# Side-chain edits in a minibinder against an F420 reductase

This site on the NADPH-dependent F420 reductase from Pseudomonadota posed a problem of covering nonpolar surface. Aliphatic and aromatic side chains from its helices and strands lay alongside charged residues and backbone groups, so a binder had to exclude water without leaving polar atoms unpartnered.

Target sequence: MSIGIIGAGNIGSAFARALARNSISATIANSRGPASLAVLETELKPFIKAGTLEEAASADIVLVAVNWSKLPKALATLPDFGGRIVIDANNPIEAPLFRPAELNGRLSTEVFADLVPGARVVKAF

Starting sequence of the 71-residue minibinder: GLIKITYKDGSIEYLPESVFDRYVDKIAKKYGVSEKEKKMLSTLLEILLKIMAEEGAYTPAKLQAAINSVR

Predicted complex (target, then binder):
């Protein structure tokens, strides 16, 4: 069972480090591309590999730890998740002070679910 | 057993594994998660819980409320 991590901010990188400490493999990605994560990959080899957003999103379980303001850019081009599990791990500390105007009275969980079509979305905590 | 949770302010809480397991069971039921998927999901959620507490994402009261909100 494969694991993907989208986002390498505070939560995403801490999660990758915790997986490595537990000898659990994962692919981590961000919007800047795998080269931007080379230091983290070297630190956590052989368990954590830097990949593209599509590579991380193809995993059986995908943790998303991306600031709300960056979610559309990180997720908009990804294919249908085909029933895969997505953990919404947005950290309130990393959330923008304002929500995007496109929320338009919708719950944040509904907006997130639209960005990961076909996923079983688990909002963690 | 007990899950040790360290918060950003350094305070410590011990969460019974049975409470956490019931929370994971409710999530798995809600989303049609298989027993194989649930085993890995449980591990990932425990890791995430500890990280979010250390990062200051919530207090003990907020954590308990989140666990209790899953029906």
């Amino acid at each position: 069972m494969s694991i993907g991590i989208i986002g390498a901010g505070n939560i995403g990188s801490a999660f990758a480090r915790a997986l490595a400490r537990n000898s659990i493999s994962a692919t981590i990605a961000n919007s800047r591309g795998p080269a931007s994560l080379a230091v983290l990959e070297t630190e956590l080899k052989p368990f954590i590999k830097a990949g593209t957003l599509e590579e991380a999103a193809s995993a059986d379980i995908v943790l998303v730890a991306v600031n709300w303001s960056k979610l559309p850019k990180a997720l908009a081009t990804l294919p249908d998740f085909g029933g895969r599990i997505v953990i919404d791990a947005n950290n309130p500390i990393e959330a923008p002070l304002f929500r995007p105007a496109e929320l338009n009275g919708r719950l944040s969980t509904e907006v997130f679910a639209d960005l990961v079509p076909g996923a079983r979305v688990v909002k963690a905590f | 057993g007990l899950i040790k949770i360290t918060y950003k302010d350094g305070s410590i809480e011990y969460l019974p594994e049975s409470v956490f397991d019931r929370y994971v069971d409710k999530i798995a039921k809600k989303y049609g998660v298989s027993e194989k998927e649930k085993k890995m999901l449980s591990t990932l959620l425990e890791i995430l819980l500890k990280i979010m507490a250390e990062e200051g994402a919530y207090t003990p009261a907020k954590l308990q409320a989140a666990i209790n909100s899953v029906r």

All structures were modeled, and every effect on binding is an estimate that no experiment has checked.

At the start, the binder's second helix lay across target F15, I61 and I87, its first helix reached target V121 and V122, and its third met target F125. Each variant was made from the baseline, the best design so far, and compared with it. Residues belong to the binder unless marked as the target's.

1. L to K at position 49 and G to Y at position 56 sharply reduced predicted binding. L49 had rested against target F125, which lysine only grazed, and Y23 lost that ring too. Y56 reached target I11, but replacing a nonpolar contact with a charge may have outweighed this gain.

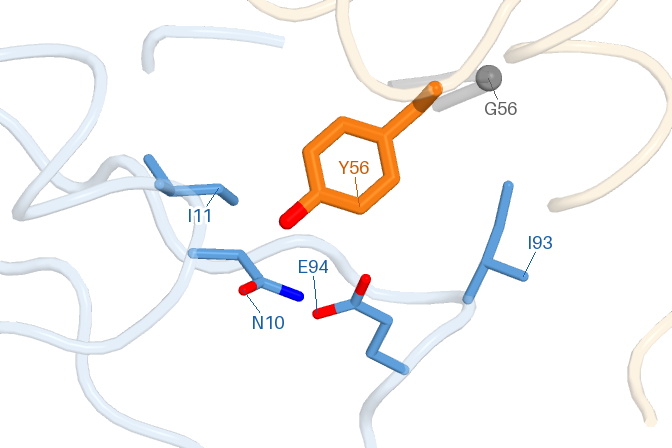
G to Y at position 56, with the old residue gray, the new one orange, and target N10, I11, I93 and E94 blue. Each close-up shows one of several predicted models, with close polar atoms joined by dashes; only those that persist from model to model count as bonds in the text.

2. I to F at position 27 with L to I at position 49 left predicted binding about unchanged. F27 extended from target V122 to I85, R120 and V121, while I49 retained target F125. V33 and L45 lost contacts, perhaps offsetting the larger ring's reach. The start remained the baseline.

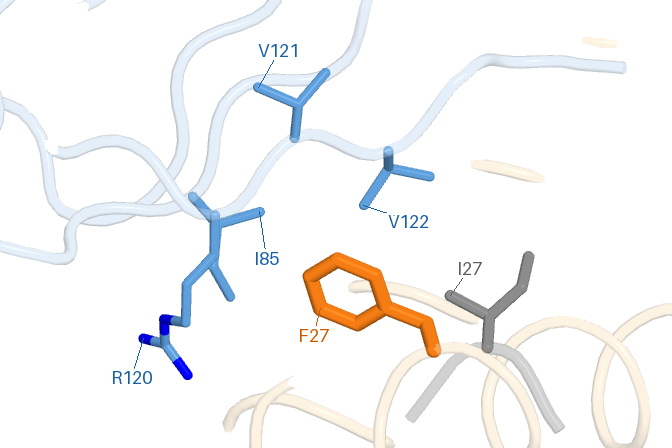
I to F at position 27, beside target I85, R120, V121 and V122.

3. With G to F at position 56, computed binding went up. The loop glycine had only brushed target I93, whereas phenylalanine lay against target N10, I11 and A14, and M52 also gained target I11. Covering more of this helix probably helped. This became the baseline.

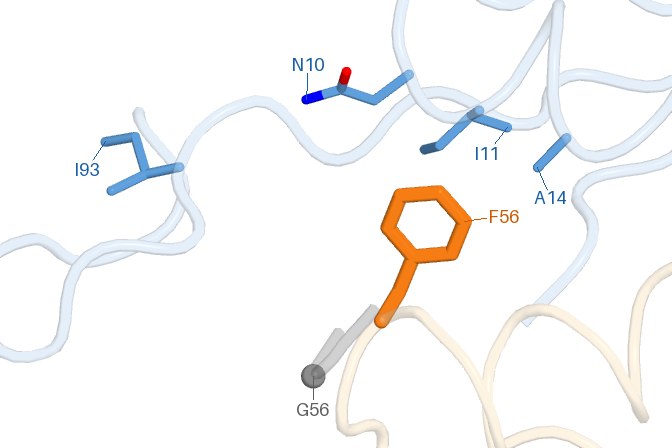
G to F at position 56, with target N10, I11, A14 and I93.

4. E to K at position 37 and K to D at position 62 ranked about level with the baseline and were not kept. K37 gave up the salt bridge to target R120 but added packing on target I61, possibly in compensation. Position 62 lost only a marginal contact with target N91.

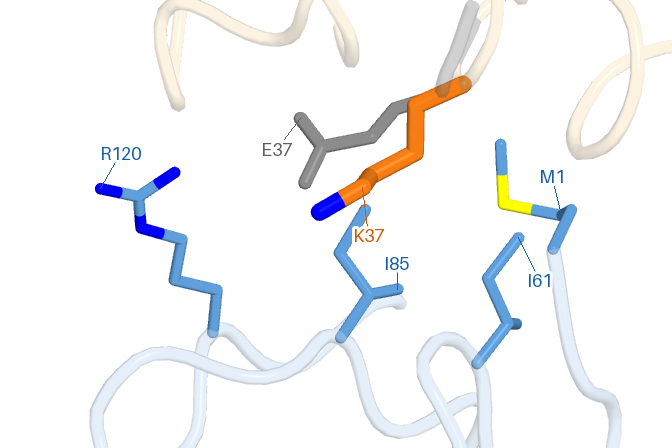
E to K at position 37, near target M1, I61, I85 and R120.

5. Y to R at position 31 plus L to Y at position 41 was computed to be unfavorable. R31 preserved the hydrogen bond to the backbone of target V121. Y41 kept target I87 and added V122, but its bulk and hydroxyl may have suited these nonpolar strand residues poorly. Neither edit was tested alone.

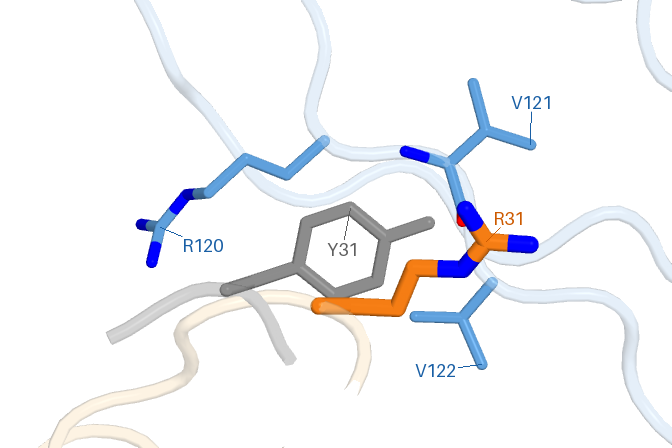
Y to R at position 31, beside target R120, V121 and V122.

6. I to V at position 51 and Y to F at position 58 improved predicted binding. The smaller V51 kept target A14 but lost F15, and F58 stayed on target F125. Y23 gained a hydrogen bond to that residue's backbone and L45 reached target A124 and F125, suggesting that the interface had resettled. Both edits were carried forward.

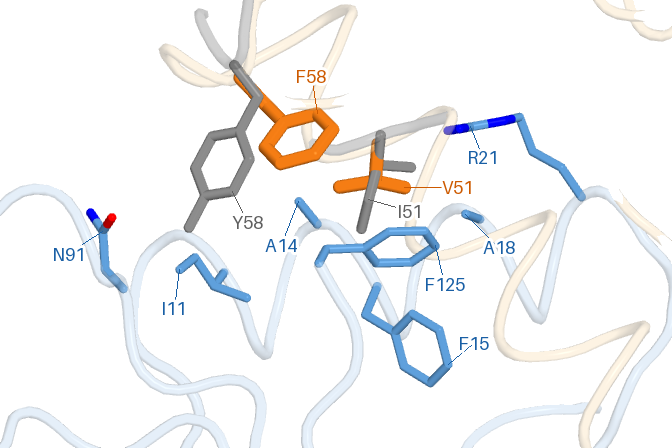
I to V at position 51 and Y to F at position 58, with target residues including A14, F15 and F125.

7. Y to R at position 31 with F to G at position 56 ranked better and became the baseline. Tyrosine's packing on target V121 and V122 gave way to a hydrogen bond from R31 to the V121 backbone, while I27 and L45 picked up target V122. G56 surrendered the ring's contacts with target N10, I11 and A14. Since that ring had helped in variant 3, the contacts do not readily explain the gain.

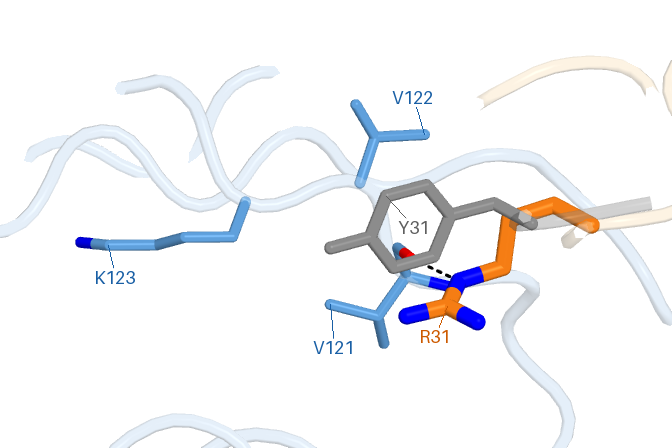
Y to R at position 31, alongside target V121, V122 and K123.

8. F to R at position 20 and R to P at position 71 were predicted to destabilize the complex. R71 had lain against target K123 and hydrogen-bonded to the backbone of target F125, and proline did neither. That loss is a plausible cause, although position 20 also lost its faint contact with target F125.

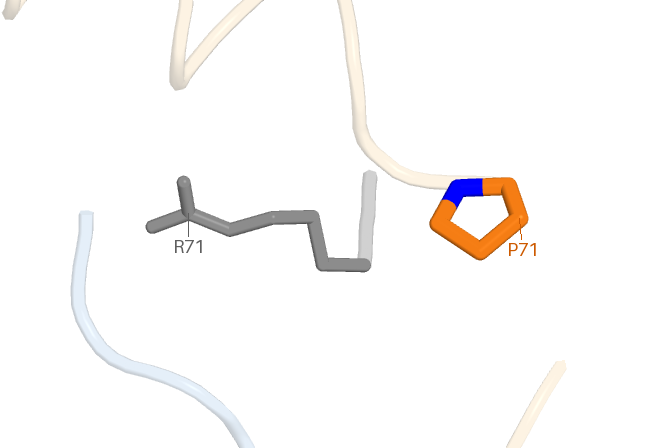
R to P at position 71, with the old binder overlaid on the new pose and no target residue near enough to draw.

9. R to Q at both positions 31 and 71 made little difference to computed binding. Q31 maintained the hydrogen bond to target V121. Q71 left the interface, while F20 gained target F125. Losing R71's contacts was therefore tolerable here, and probably does not explain variant 8 by itself.

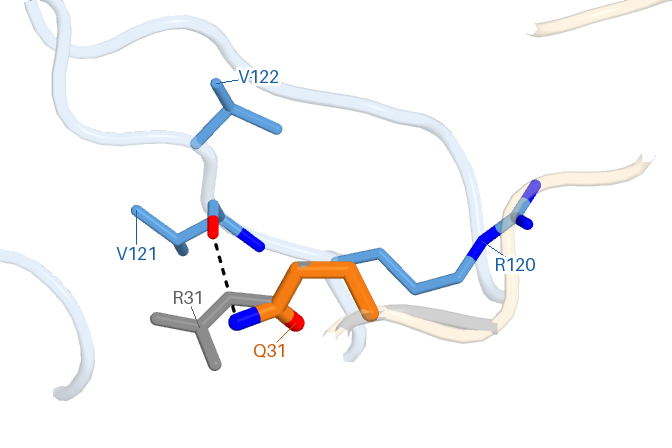
R to Q at position 31, near target R120, V121 and V122.

10. L to K at position 45 with F to Y at position 58 ranked far worse. L45 had covered target I87 and V122, whereas lysine found no stable partner, and R31 and R71 lost their hydrogen bonds to the target backbone. Y58 still met target F125, as in earlier baselines, making the charge at position 45 the likelier cause.

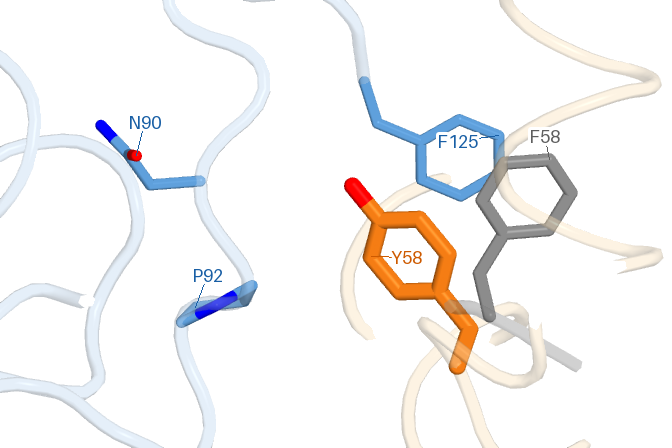
F to Y at position 58, with target N90, P92 and F125.

11. After M to L at position 40 and V to M at position 51, predicted binding was essentially unchanged. L40 kept target M1 and I61 and added I3, while M51 held target A14 and F15 as valine had. L48 and M52 lost target A89, so packing seemed merely redistributed.

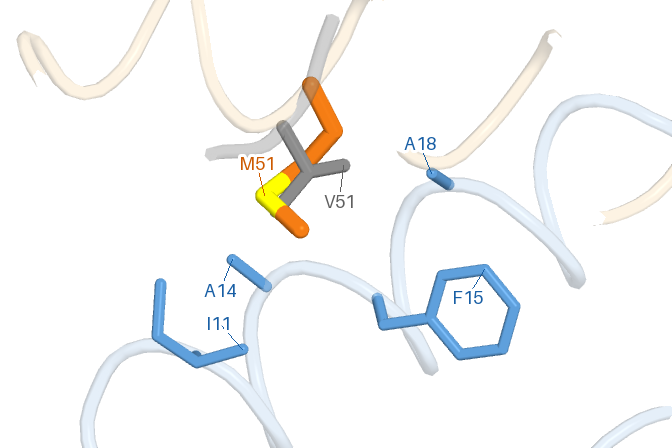
V to M at position 51, beside target I11, A14, F15 and A18.

12. With R to D at position 31 and A to S at position 61, computed binding went down. D31 lost the hydrogen bond to the backbone of target V121, while position 61 had no lasting target contact either way. Aspartate is short and, unlike tyrosine, arginine or glutamine, has no side-chain donor, which may explain the decline.

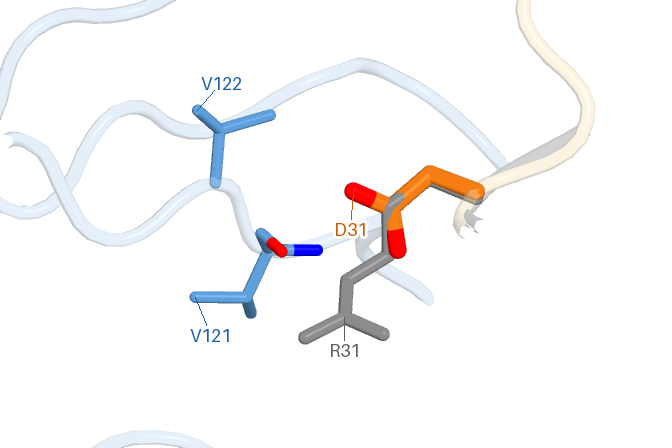
R to D at position 31, near target V121 and V122.

13. V to L at position 33 and E to Q at position 55 ranked about the same as the baseline. Leucine took over valine's contact with target I85. Q55 stayed against target I11 and A14 but no longer met N10.

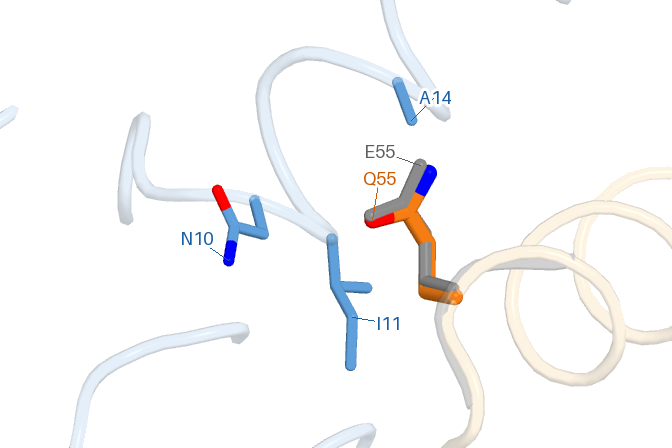
E to Q at position 55, with target N10, I11 and A14.

14. E to Q at position 55, this time alone, was computed to be roughly neutral. Glutamine retained target N10 and I11 and lost A14. Because it resembles glutamate in size, the result suggests that the negative charge contributed little.

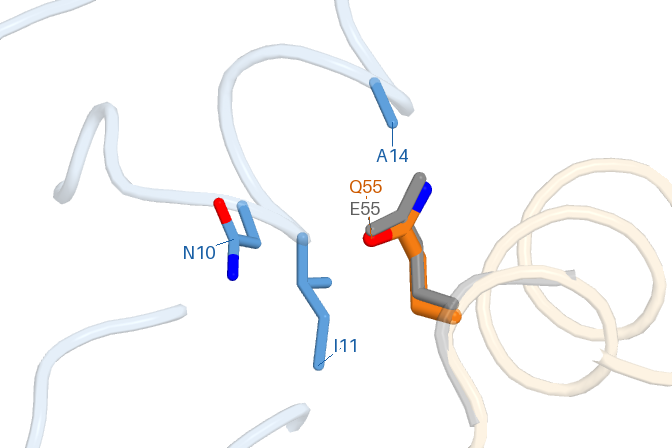
E to Q at position 55 as a single edit, beside target N10, I11 and A14.

15. E to M at position 55 plus A to Q at position 57 left computed binding about level. M55 kept target N10 and I11, and Q57 settled against target I11, which alanine had only skimmed. M52 lost target I11 and A89, so one contact may simply have replaced another.

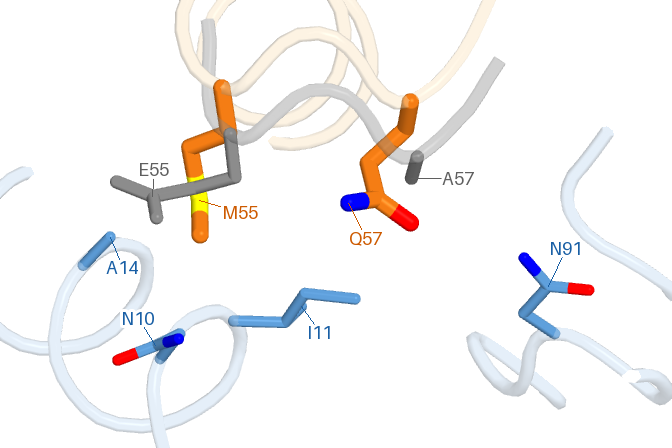
E to M at position 55 and A to Q at position 57, with target N10, I11, A14 and N91.

16. V to I at position 33 had no clear effect on predicted binding. Both side chains rested on target I85. As with leucine in variant 13, the extra carbon found no new partner.

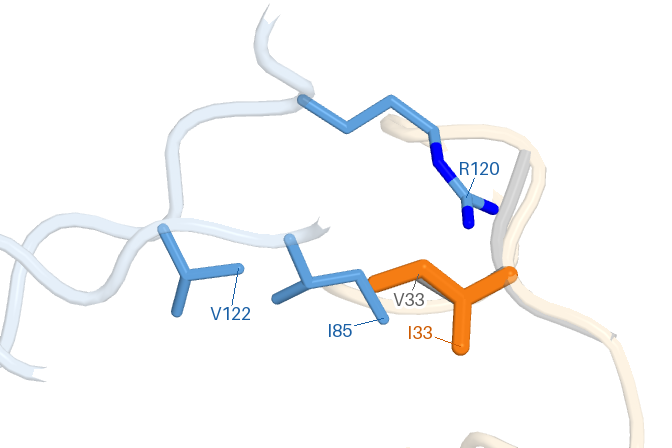
V to I at position 33, near target I85, R120 and V122.

17. E to Y at position 37 and M to N at position 52 reduced predicted binding. Y37 traded the salt bridge with target R120 for contacts with target M1 and D60. M52 had spanned target I11 and A89, but the shorter, polar asparagine scarcely reached I11. Variant 4 tolerated losing the bridge, which points tentatively to position 52.

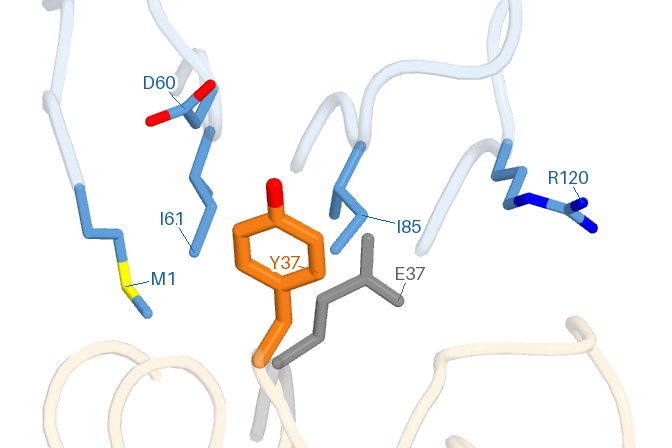
E to Y at position 37, among target M1, D60, I61, I85 and R120.

18. L to H at position 48 was predicted to destabilize the complex. Histidine kept leucine's contacts with target F15, L63 and A89 and added A124, while M52 lost target I11 and A89. Burying polar ring nitrogens among these nonpolar residues probably cost more than the added contact returned.

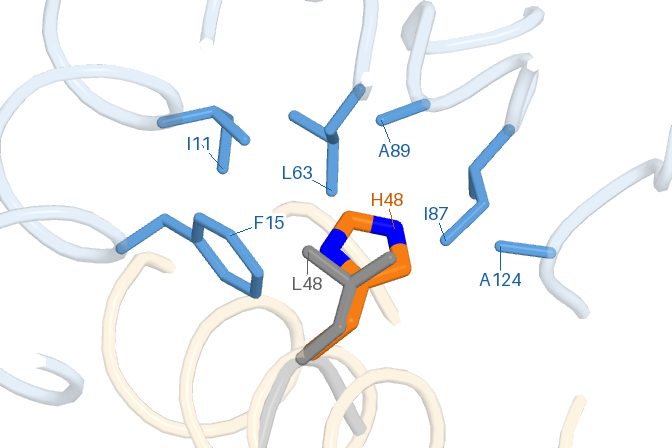
L to H at position 48, with target residues including F15, L63, A89 and A124.

19. L to M at position 48 with E to H at position 55 ranked on a par with the baseline. M48 held target F15, L63 and A89 and added I11, while H55 retained only target I11. Flexible, nonpolar methionine apparently suited position 48 better than histidine had.

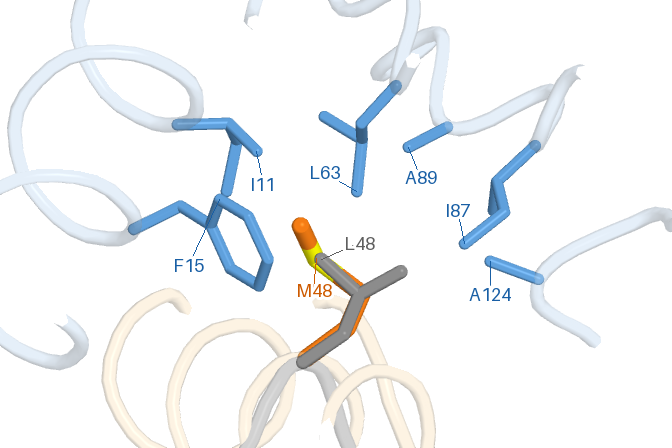
L to M at position 48, with target residues including I11, F15, L63 and A89.

The best design overall was variant 7, which ranked far better than the start and had a confidently predicted interface. It carried Y to R at position 31, I to V at position 51 and Y to F at position 58, with position 56 back to glycine.

Final sequence: GLIKITYKDGSIEYLPESVFDRYVDKIAKKRGVSEKEKKMLSTLLEILLKVMAEEGAFTPAKLQAAINSVR

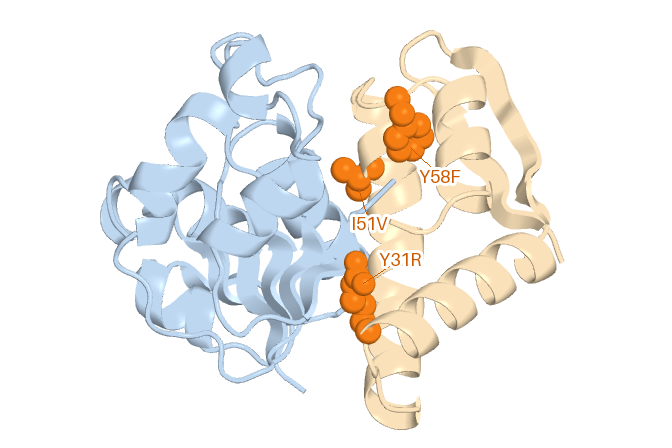
The final complex, with the target pale blue, the binder pale orange and side chains that differ from the start as orange spheres.

For this target, the predictions favor a nonpolar face on the binder's second helix. L41, L44 and L45 covered the strands around target I61, I87 and V122, L48 sat among target F15, L63 and A89, and V51 and M52 reached target A14 and I11, respectively. Around target F125, they favor aliphatic or aromatic side chains at positions 23, 49, 58 and 63. Position 31 appears to need a donor able to reach the backbone of target V121, such as arginine or glutamine. Position 33 accepted valine, leucine or isoleucine, and position 55 accepted charged, polar or nonpolar residues.

The predictions disfavor histidine at position 48. From paired edits, and so less certainly, they also argue against lysine at 45 or 49, tyrosine at 41, asparagine at 52, aspartate at 31, and arginine at 20 combined with proline at 71. Overall, they favor keeping the central contacts nonpolar and placing polar groups where they have a partner or can stay in water.